Biochemist: The target is a T9SS type A sorting domain-containing protein from an unclassified Flavobacterium.

Target sequence: KVCSLTVPGLAKEQTITKNIVDFKAVAYPNPFAENFKLDVNTSSEEVIKVSVYDMIGKQVEQRQINVSDVASFEVGSGYPSGVYNVIVTQGENTQTLRVIKR

Starting minibinder: SSEARERANARSVLEMGLEAIPDPSEDVRRRVERVMADPTARSAVRLLREIRRELEDPKIRRSFSELIEILADNYGVEDQ

The two are predicted to dock like this:
Amino acid sequence: KVCSLTVPGLAKEQTITKNIVDFKAVAYPNPFAENFKLDVNTSSEEVIKVSVYDMIGKQVEQRQINVSDVASFEVGSGYPSGVYNVIVTQGENTQTLRVIKR
Amino acid sequence: SSEARERANARSVLEMGLEAIPDPSEDVRRRVERVMADPTARSAVRLLREIRRELEDPKIRRSFSELIEILADNYGVEDQ
Repeated sequence: KVCSLTVPGLAKEQTITKNIVDFKAVAYPNPFAENFKLDVNTSSEEVIKVSVYDMIGKQVEQRQINVSDVASFEVGSGYPSGVYNVIVTQGENTQTLRVIKR
Repeated sequence: SSEARERANARSVLEMGLEAIPDPSEDVRRRVERVMADPTARSAVRLLREIRRELEDPKIRRSFSELIEILADNYGVEDQ
């Protein structure tokens, strides 16, 4: 079954795409100078977990936030300049974002 | 708004791209400033790809690729 193995150019199978289409997170500004915020598009009201890792895999920070609190969420202040992986999880949905601290 | 967020990311990417070039030519500065006046993910990615082709230093080219990926992945920018 092609959709389970991410073959490019195949028709629009729904299985994995469903999870991605219903859950989308974007960090901004990215790159960021002081801190960044998240814009999370979701229909779920489950708690959002945000985990930040540096490029060697060390966890720098972990936060849990309610959907209603996303608009006021900020993170990244005081981080050394560099690249970070931000894992945003809500229930079974997960998205990894790459952000750059200036 | 989502347009404001895209604009902020496009602006930040372009600023960092220009800063990565030691002693950029006047042509490069003018092209970046023109897009910076009203940036979109599409216009920023298009410009960064053009400049990357002109760069020789592989470290700087890699930095441009990382910046391009931020916008292309988040906003679905295609080669068209």

Structural biologist: All structures and binding effects here are model predictions, and experiments might show something different.

Biochemist: The first variant makes N9Q and V13R in the binder's helix 1. What do the original residues touch?

Structural biologist: Asn9 hydrogen-bonds to the backbone of target Ala27 and Asn30, and Val13 rests against target Pro31. The variant comes out far behind the starting design, our template, with no reliable predicted placement. Either longer side chain might crowd this stretch of the target.

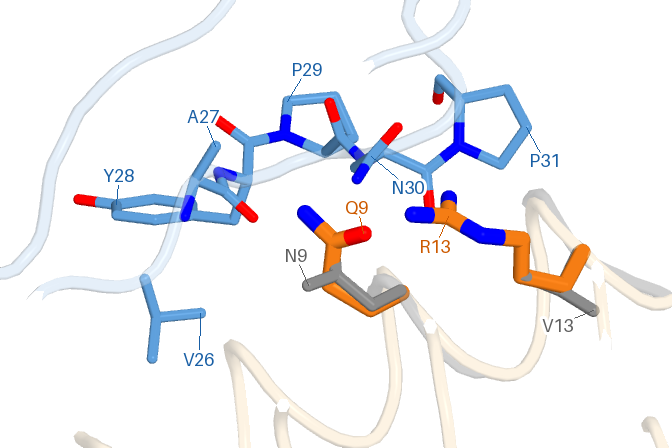
N9Q and V13R overlaid on the template's pose near target Ala27, Asn30 and Pro31, with old side chains gray, new ones orange and target residues blue. In every panel, a dashed line is a polar contact in that particular model; the text counts only contacts that most of the models share.

Biochemist: What about V13L with N74Q?

Structural biologist: Val13 meets target Pro31, while Asn74, in helix 4, grazes target Lys24 and Val26. This pair comes out behind in the prediction. Leu13 still meets Pro31 and Gln74 makes only light contacts, but binder Leu67 loses Pro31, and binder Ile70 trades target Asn30 for Arg98. The added bulk may shift helix 4.

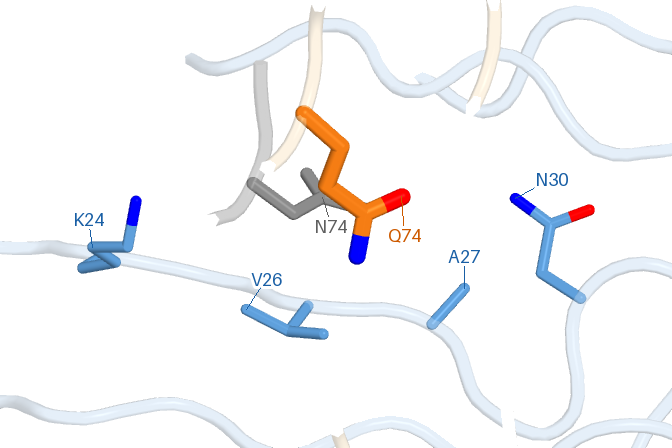
N74Q beside target Lys24, Val26, Ala27 and Asn30.

Biochemist: And S12H with I70L?

Structural biologist: Ser12 hydrogen-bonds to the backbone of target Pro31, and Ile70 lies against target Asn30, Pro31 and Ile100. The prediction puts this variant far behind, without a dependable pose. Histidine may be too large, or leucine's different branching may fit poorly.

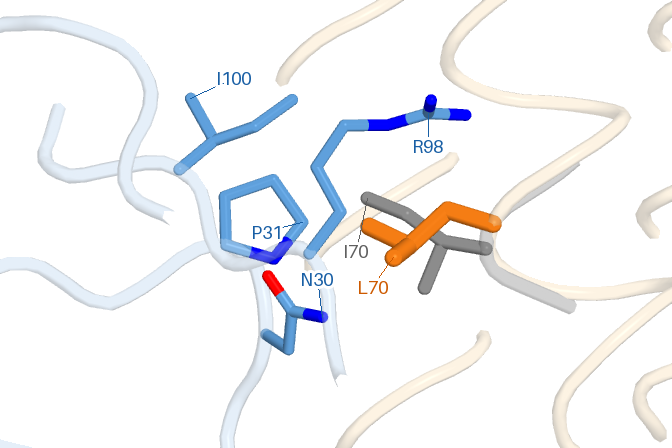
I70L overlaid on the template's pose, with target Asn30, Pro31 and Ile100.

Biochemist: What happens with S12G alone?

Structural biologist: It removes the serine side chain beside target Pro31. The variant comes out far behind, and its predicted position is uncertain. This template may depend on the serine's contact, or tolerate glycine's flexibility poorly within a helix.

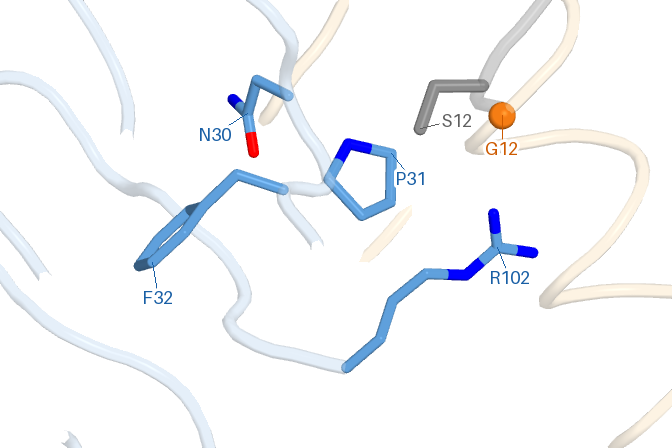
S12G near target Asn30, Pro31 and Phe32.

Biochemist: How about L67S and E69Q, both in helix 4?

Structural biologist: Leu67 touches target Pro31, and Glu69 forms a salt bridge with target Arg98. Together the mutations land far behind in the prediction, with no trustworthy arrangement. A hydrophobic side chain and a charge disappear at once, so either could matter.

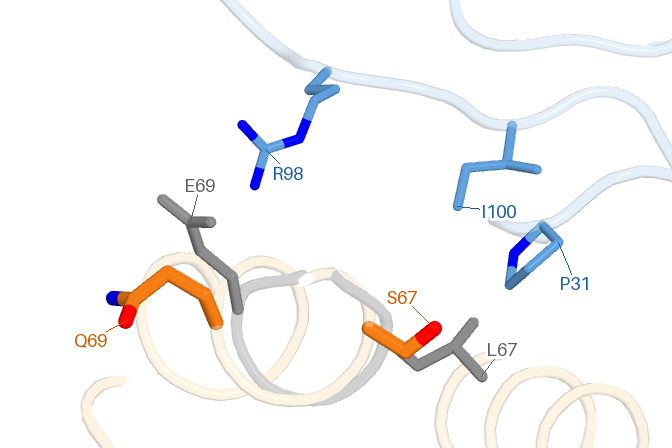
L67S and E69Q overlaid on the template's pose, with target Pro31, Arg98 and Ile100.

Biochemist: And I70A by itself?

Structural biologist: Ile70 spans target Asn30, Pro31 and Ile100. With alanine, the design comes out far behind and has no convincing predicted pose. In this template, a methyl group probably leaves too much of that space empty.

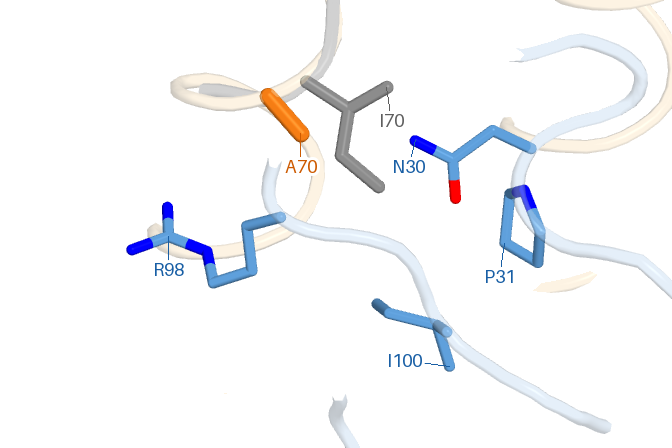
I70A overlaid on the template's pose, with target Asn30, Pro31 and Ile100.

Biochemist: What does N9T with E69D do?

Structural biologist: Asn9 bonds to the target backbone at Ala27 and Asn30, and Glu69 pairs with target Arg98. The variant falls far behind in the prediction, which cannot place it reliably. Threonine lacks asparagine's amide and aspartate has less reach than glutamate, so either interaction could suffer.

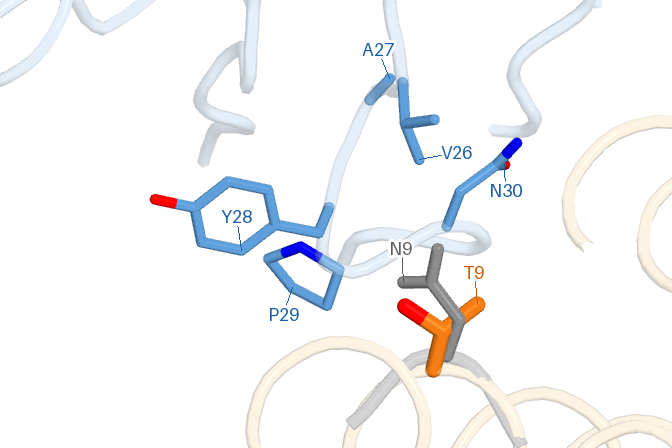
N9T overlaid on the template's pose, along target Val26 to Asn30.

Biochemist: What about V13S?

Structural biologist: It replaces the valine against target Pro31 with a small polar residue. This comes out far ahead in the prediction and becomes the template. Ser13 only brushes target Asn30 and Pro31, while binder Ile70 moves from Asn30 to target Arg98. That shift also occurs with V13L and N74Q, so it cannot explain the gain alone. Less bulk may let helix 1 settle against the target's loop.

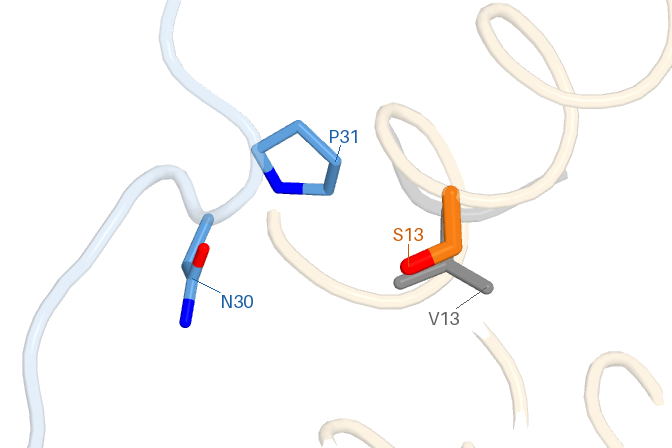
V13S beside target Asn30 and Pro31.

Biochemist: From there, S13H with E19D?

Structural biologist: Ser13 skims the target's loop, and Glu19, also in helix 1, forms a salt bridge with target Arg102. The prediction leaves this variant far behind. Yet His13 presses against target Asn30 and Pro31 and bonds to the Asn30 backbone, while Asp19 keeps the bridge. The contacts don't explain the loss, though it fits a preference for a small residue at position 13.

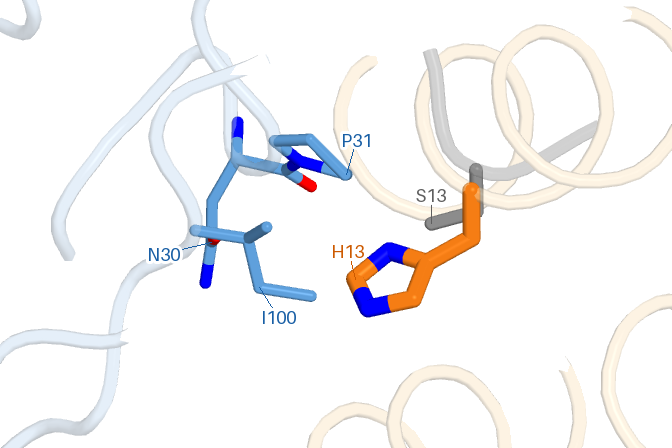
S13H with target Asn30, Pro31 and Ile100.

Biochemist: And N9Q with D73S?

Structural biologist: Asn9 bonds to the backbone of target Ala27 and Asn30, and Asp73, in helix 4, forms a salt bridge with target Arg98. This comes out far behind, with no firm predicted pose. Glutamine's extra methylene may misplace the amide, although the lost charge is a candidate too.

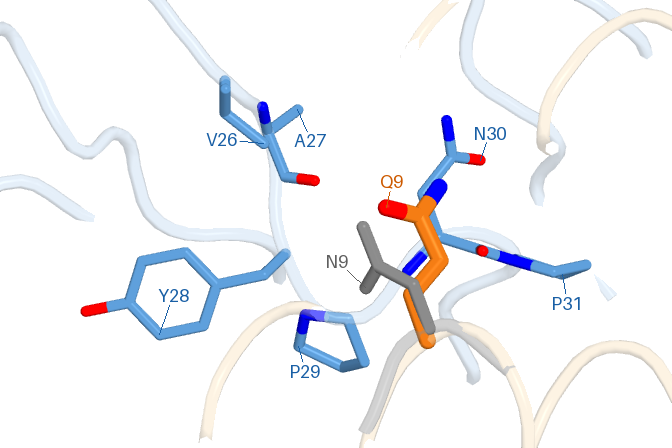
N9Q overlaid on the template's pose, along target Val26 to Pro31.

Biochemist: How does E19L with E69Y fare?

Structural biologist: Glu19 and Glu69 pair with target Arg102 and Arg98, respectively. In the prediction, the variant comes out behind. Leu19 hardly reaches Arg102, and Tyr69 lies against Arg98 without a complementary charge. Binder Asp73 also loses its bridge to Arg98. A new backbone hydrogen bond between binder Asn74 and target Lys24 apparently cannot make up for the lost charge pairing.

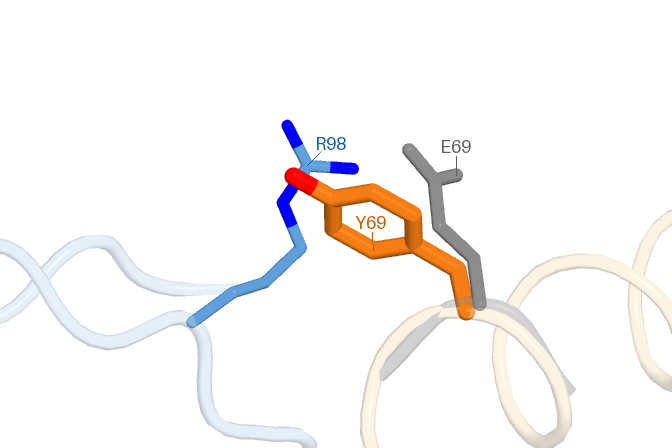
E69Y beside target Arg98.

Biochemist: What about N9Q with E15Y?

Structural biologist: Asn9 holds the target backbone, and Glu15, further along helix 1, pairs with target Arg102. The variant ends up far behind in the prediction, its placement unresolved. Every replacement of Asn9 so far goes this way, which suggests its length and amide both matter, though each has a companion mutation.

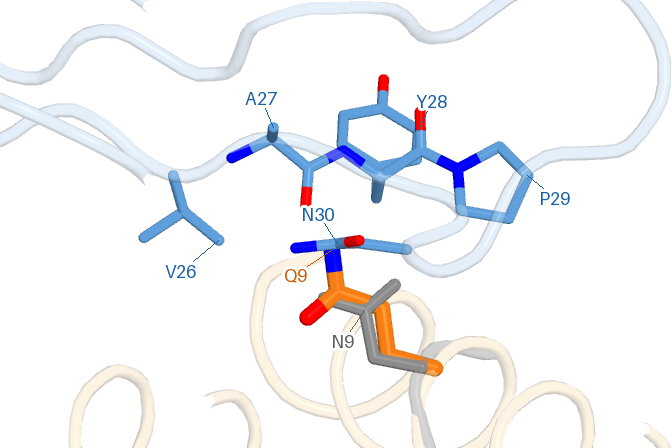
N9Q overlaid on the template's pose, along target Val26 to Asn30.

Biochemist: And I70A together with D73S?

Structural biologist: Ile70 now rests on target Arg98 and Ile100, and Asp73 pairs with Arg98. The combination comes out ahead in the prediction and is the new template. Ala70 keeps both contacts, Ser73 just grazes Arg98, and binder Glu15 loses its bridge to target Arg102. Binder Asn74 now touches target Leu97 and bonds to the Arg98 backbone. Smaller side chains may let helix 4 approach that strand. I70A alone is far behind on the starting design, so its effect seems to depend on Ser13, Ser73 or both.

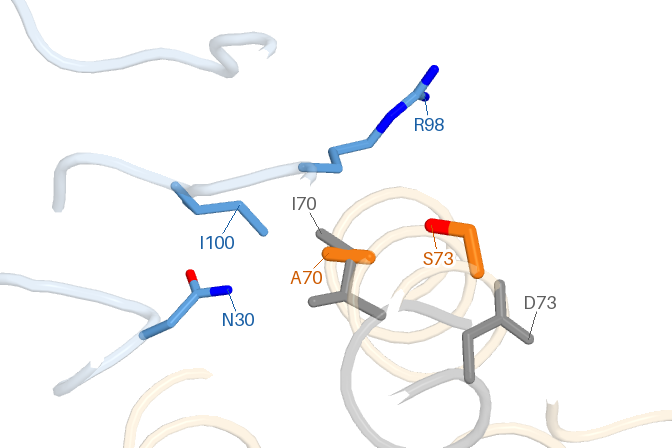
I70A and D73S with target Asn30, Arg98 and Ile100.

Biochemist: What happens with A8E and S12G?

Structural biologist: Ala8, in helix 1, has no stable target contact, while Ser12 bonds to the backbone of target Pro31. This variant comes out ahead in the prediction, so both mutations join the template. Glu8 lightly touches target Tyr28 and Pro29, Gly12 brushes Pro31, and binder Leu67 loses Pro31. Those contacts offer no clear explanation. Glycine's different showing here could reflect Glu8 or the smaller residues already adopted.

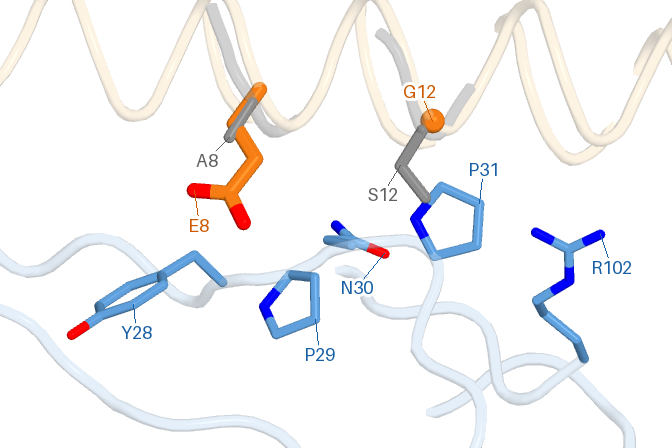
A8E and S12G near target Tyr28, Pro29 and Pro31.

Biochemist: And E19M on its own?

Structural biologist: Glu19 still forms its salt bridge with target Arg102. The prediction puts methionine far behind. Met19 finds no lasting contact, binder Ala70 loses target Arg98, and binder Asn74 loses target Leu97. New contacts, including a backbone hydrogen bond from binder Gly12 to Arg102, don't compensate. The bridge probably helps hold the whole binder in position.

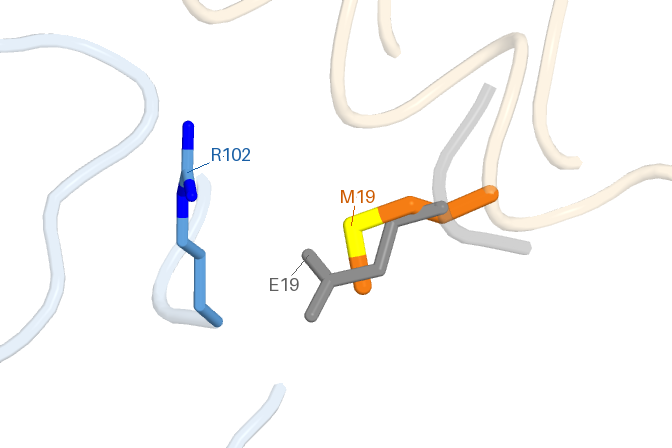
E19M beside target Arg102.

Biochemist: How about E8R with E69K?

Structural biologist: Both glutamates make only glancing contacts, Glu8 with target Tyr28 and Pro29, and Glu69 with target Arg98. Reversing their charges comes out far behind in the prediction. Arg8 leans on Pro29, while Lys69 brings a positive charge close to Arg98. Repulsion there is plausible, though Arg8 may contribute.

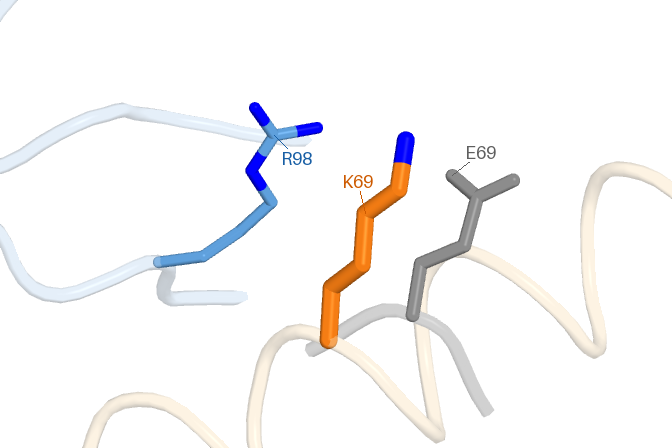
E69K beside target Arg98.

Biochemist: And M16W with E19A?

Structural biologist: Met16, in helix 1, lies across target Pro31, Ile100 and Arg102, and Glu19 pairs with Arg102. The variant comes out behind in the prediction. Trp16 keeps Pro31 and Arg102 but misses Ile100, and Ala19 makes no steady contact. The lost bridge could account for this, and a rigid ring may also fit less well than flexible methionine.

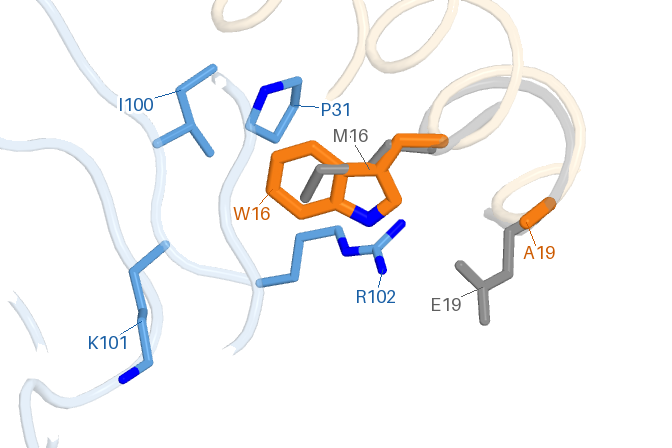
M16W and E19A with target Pro31, Ile100 and Arg102.

Biochemist: Which design is best overall?

Structural biologist: The template carrying A8E, S12G, V13S, I70A and D73S. It comes out far ahead of the start in the prediction, with a confidently modelled interface.

Its sequence: SSEARERENARGSLEMGLEAIPDPSEDVRRRVERVMADPTARSAVRLLREIRRELEDPKIRRSFSELIEALASNYGVEDQ

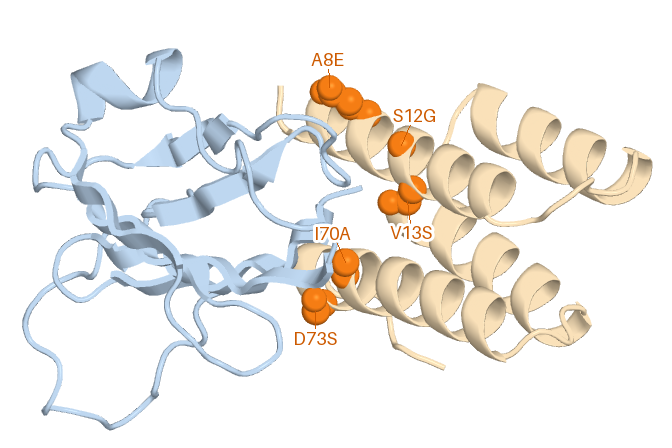
The final complex, with the target pale blue, the binder pale orange and side chains that differ from the start as orange spheres.

Biochemist: So what does this target want from a binder?

Structural biologist: The predictions favor two helices carrying a few well-matched side chains. On binder helix 1, Asn9 offers an amide to the backbone of target Ala27 and Asn30, Met16 gives flexible hydrophobic cover to target Pro31 and Ile100, and Glu19 supplies a negative charge for target Arg102. Binder Arg5, never varied here, pairs with target Asp39 and bonds to target Tyr28.

On helix 4, binder Leu67 and Ala70 provide nonpolar contact with target Ile100, binder Glu66 rests against target Val83, and binder Asn74 bonds to the backbone of target Arg98.

Small residues are favored at binder position 13 and, in the combinations seen here, at 12, 70 and 73, although shrinking 12 or 70 alone sets the starting design far back. The predictions argue against bulk at 13 and against removing the charge at 19. Less conclusively, since the mutations come in pairs, they also disfavor replacing Asn9 or placing a positive charge beside target Arg98.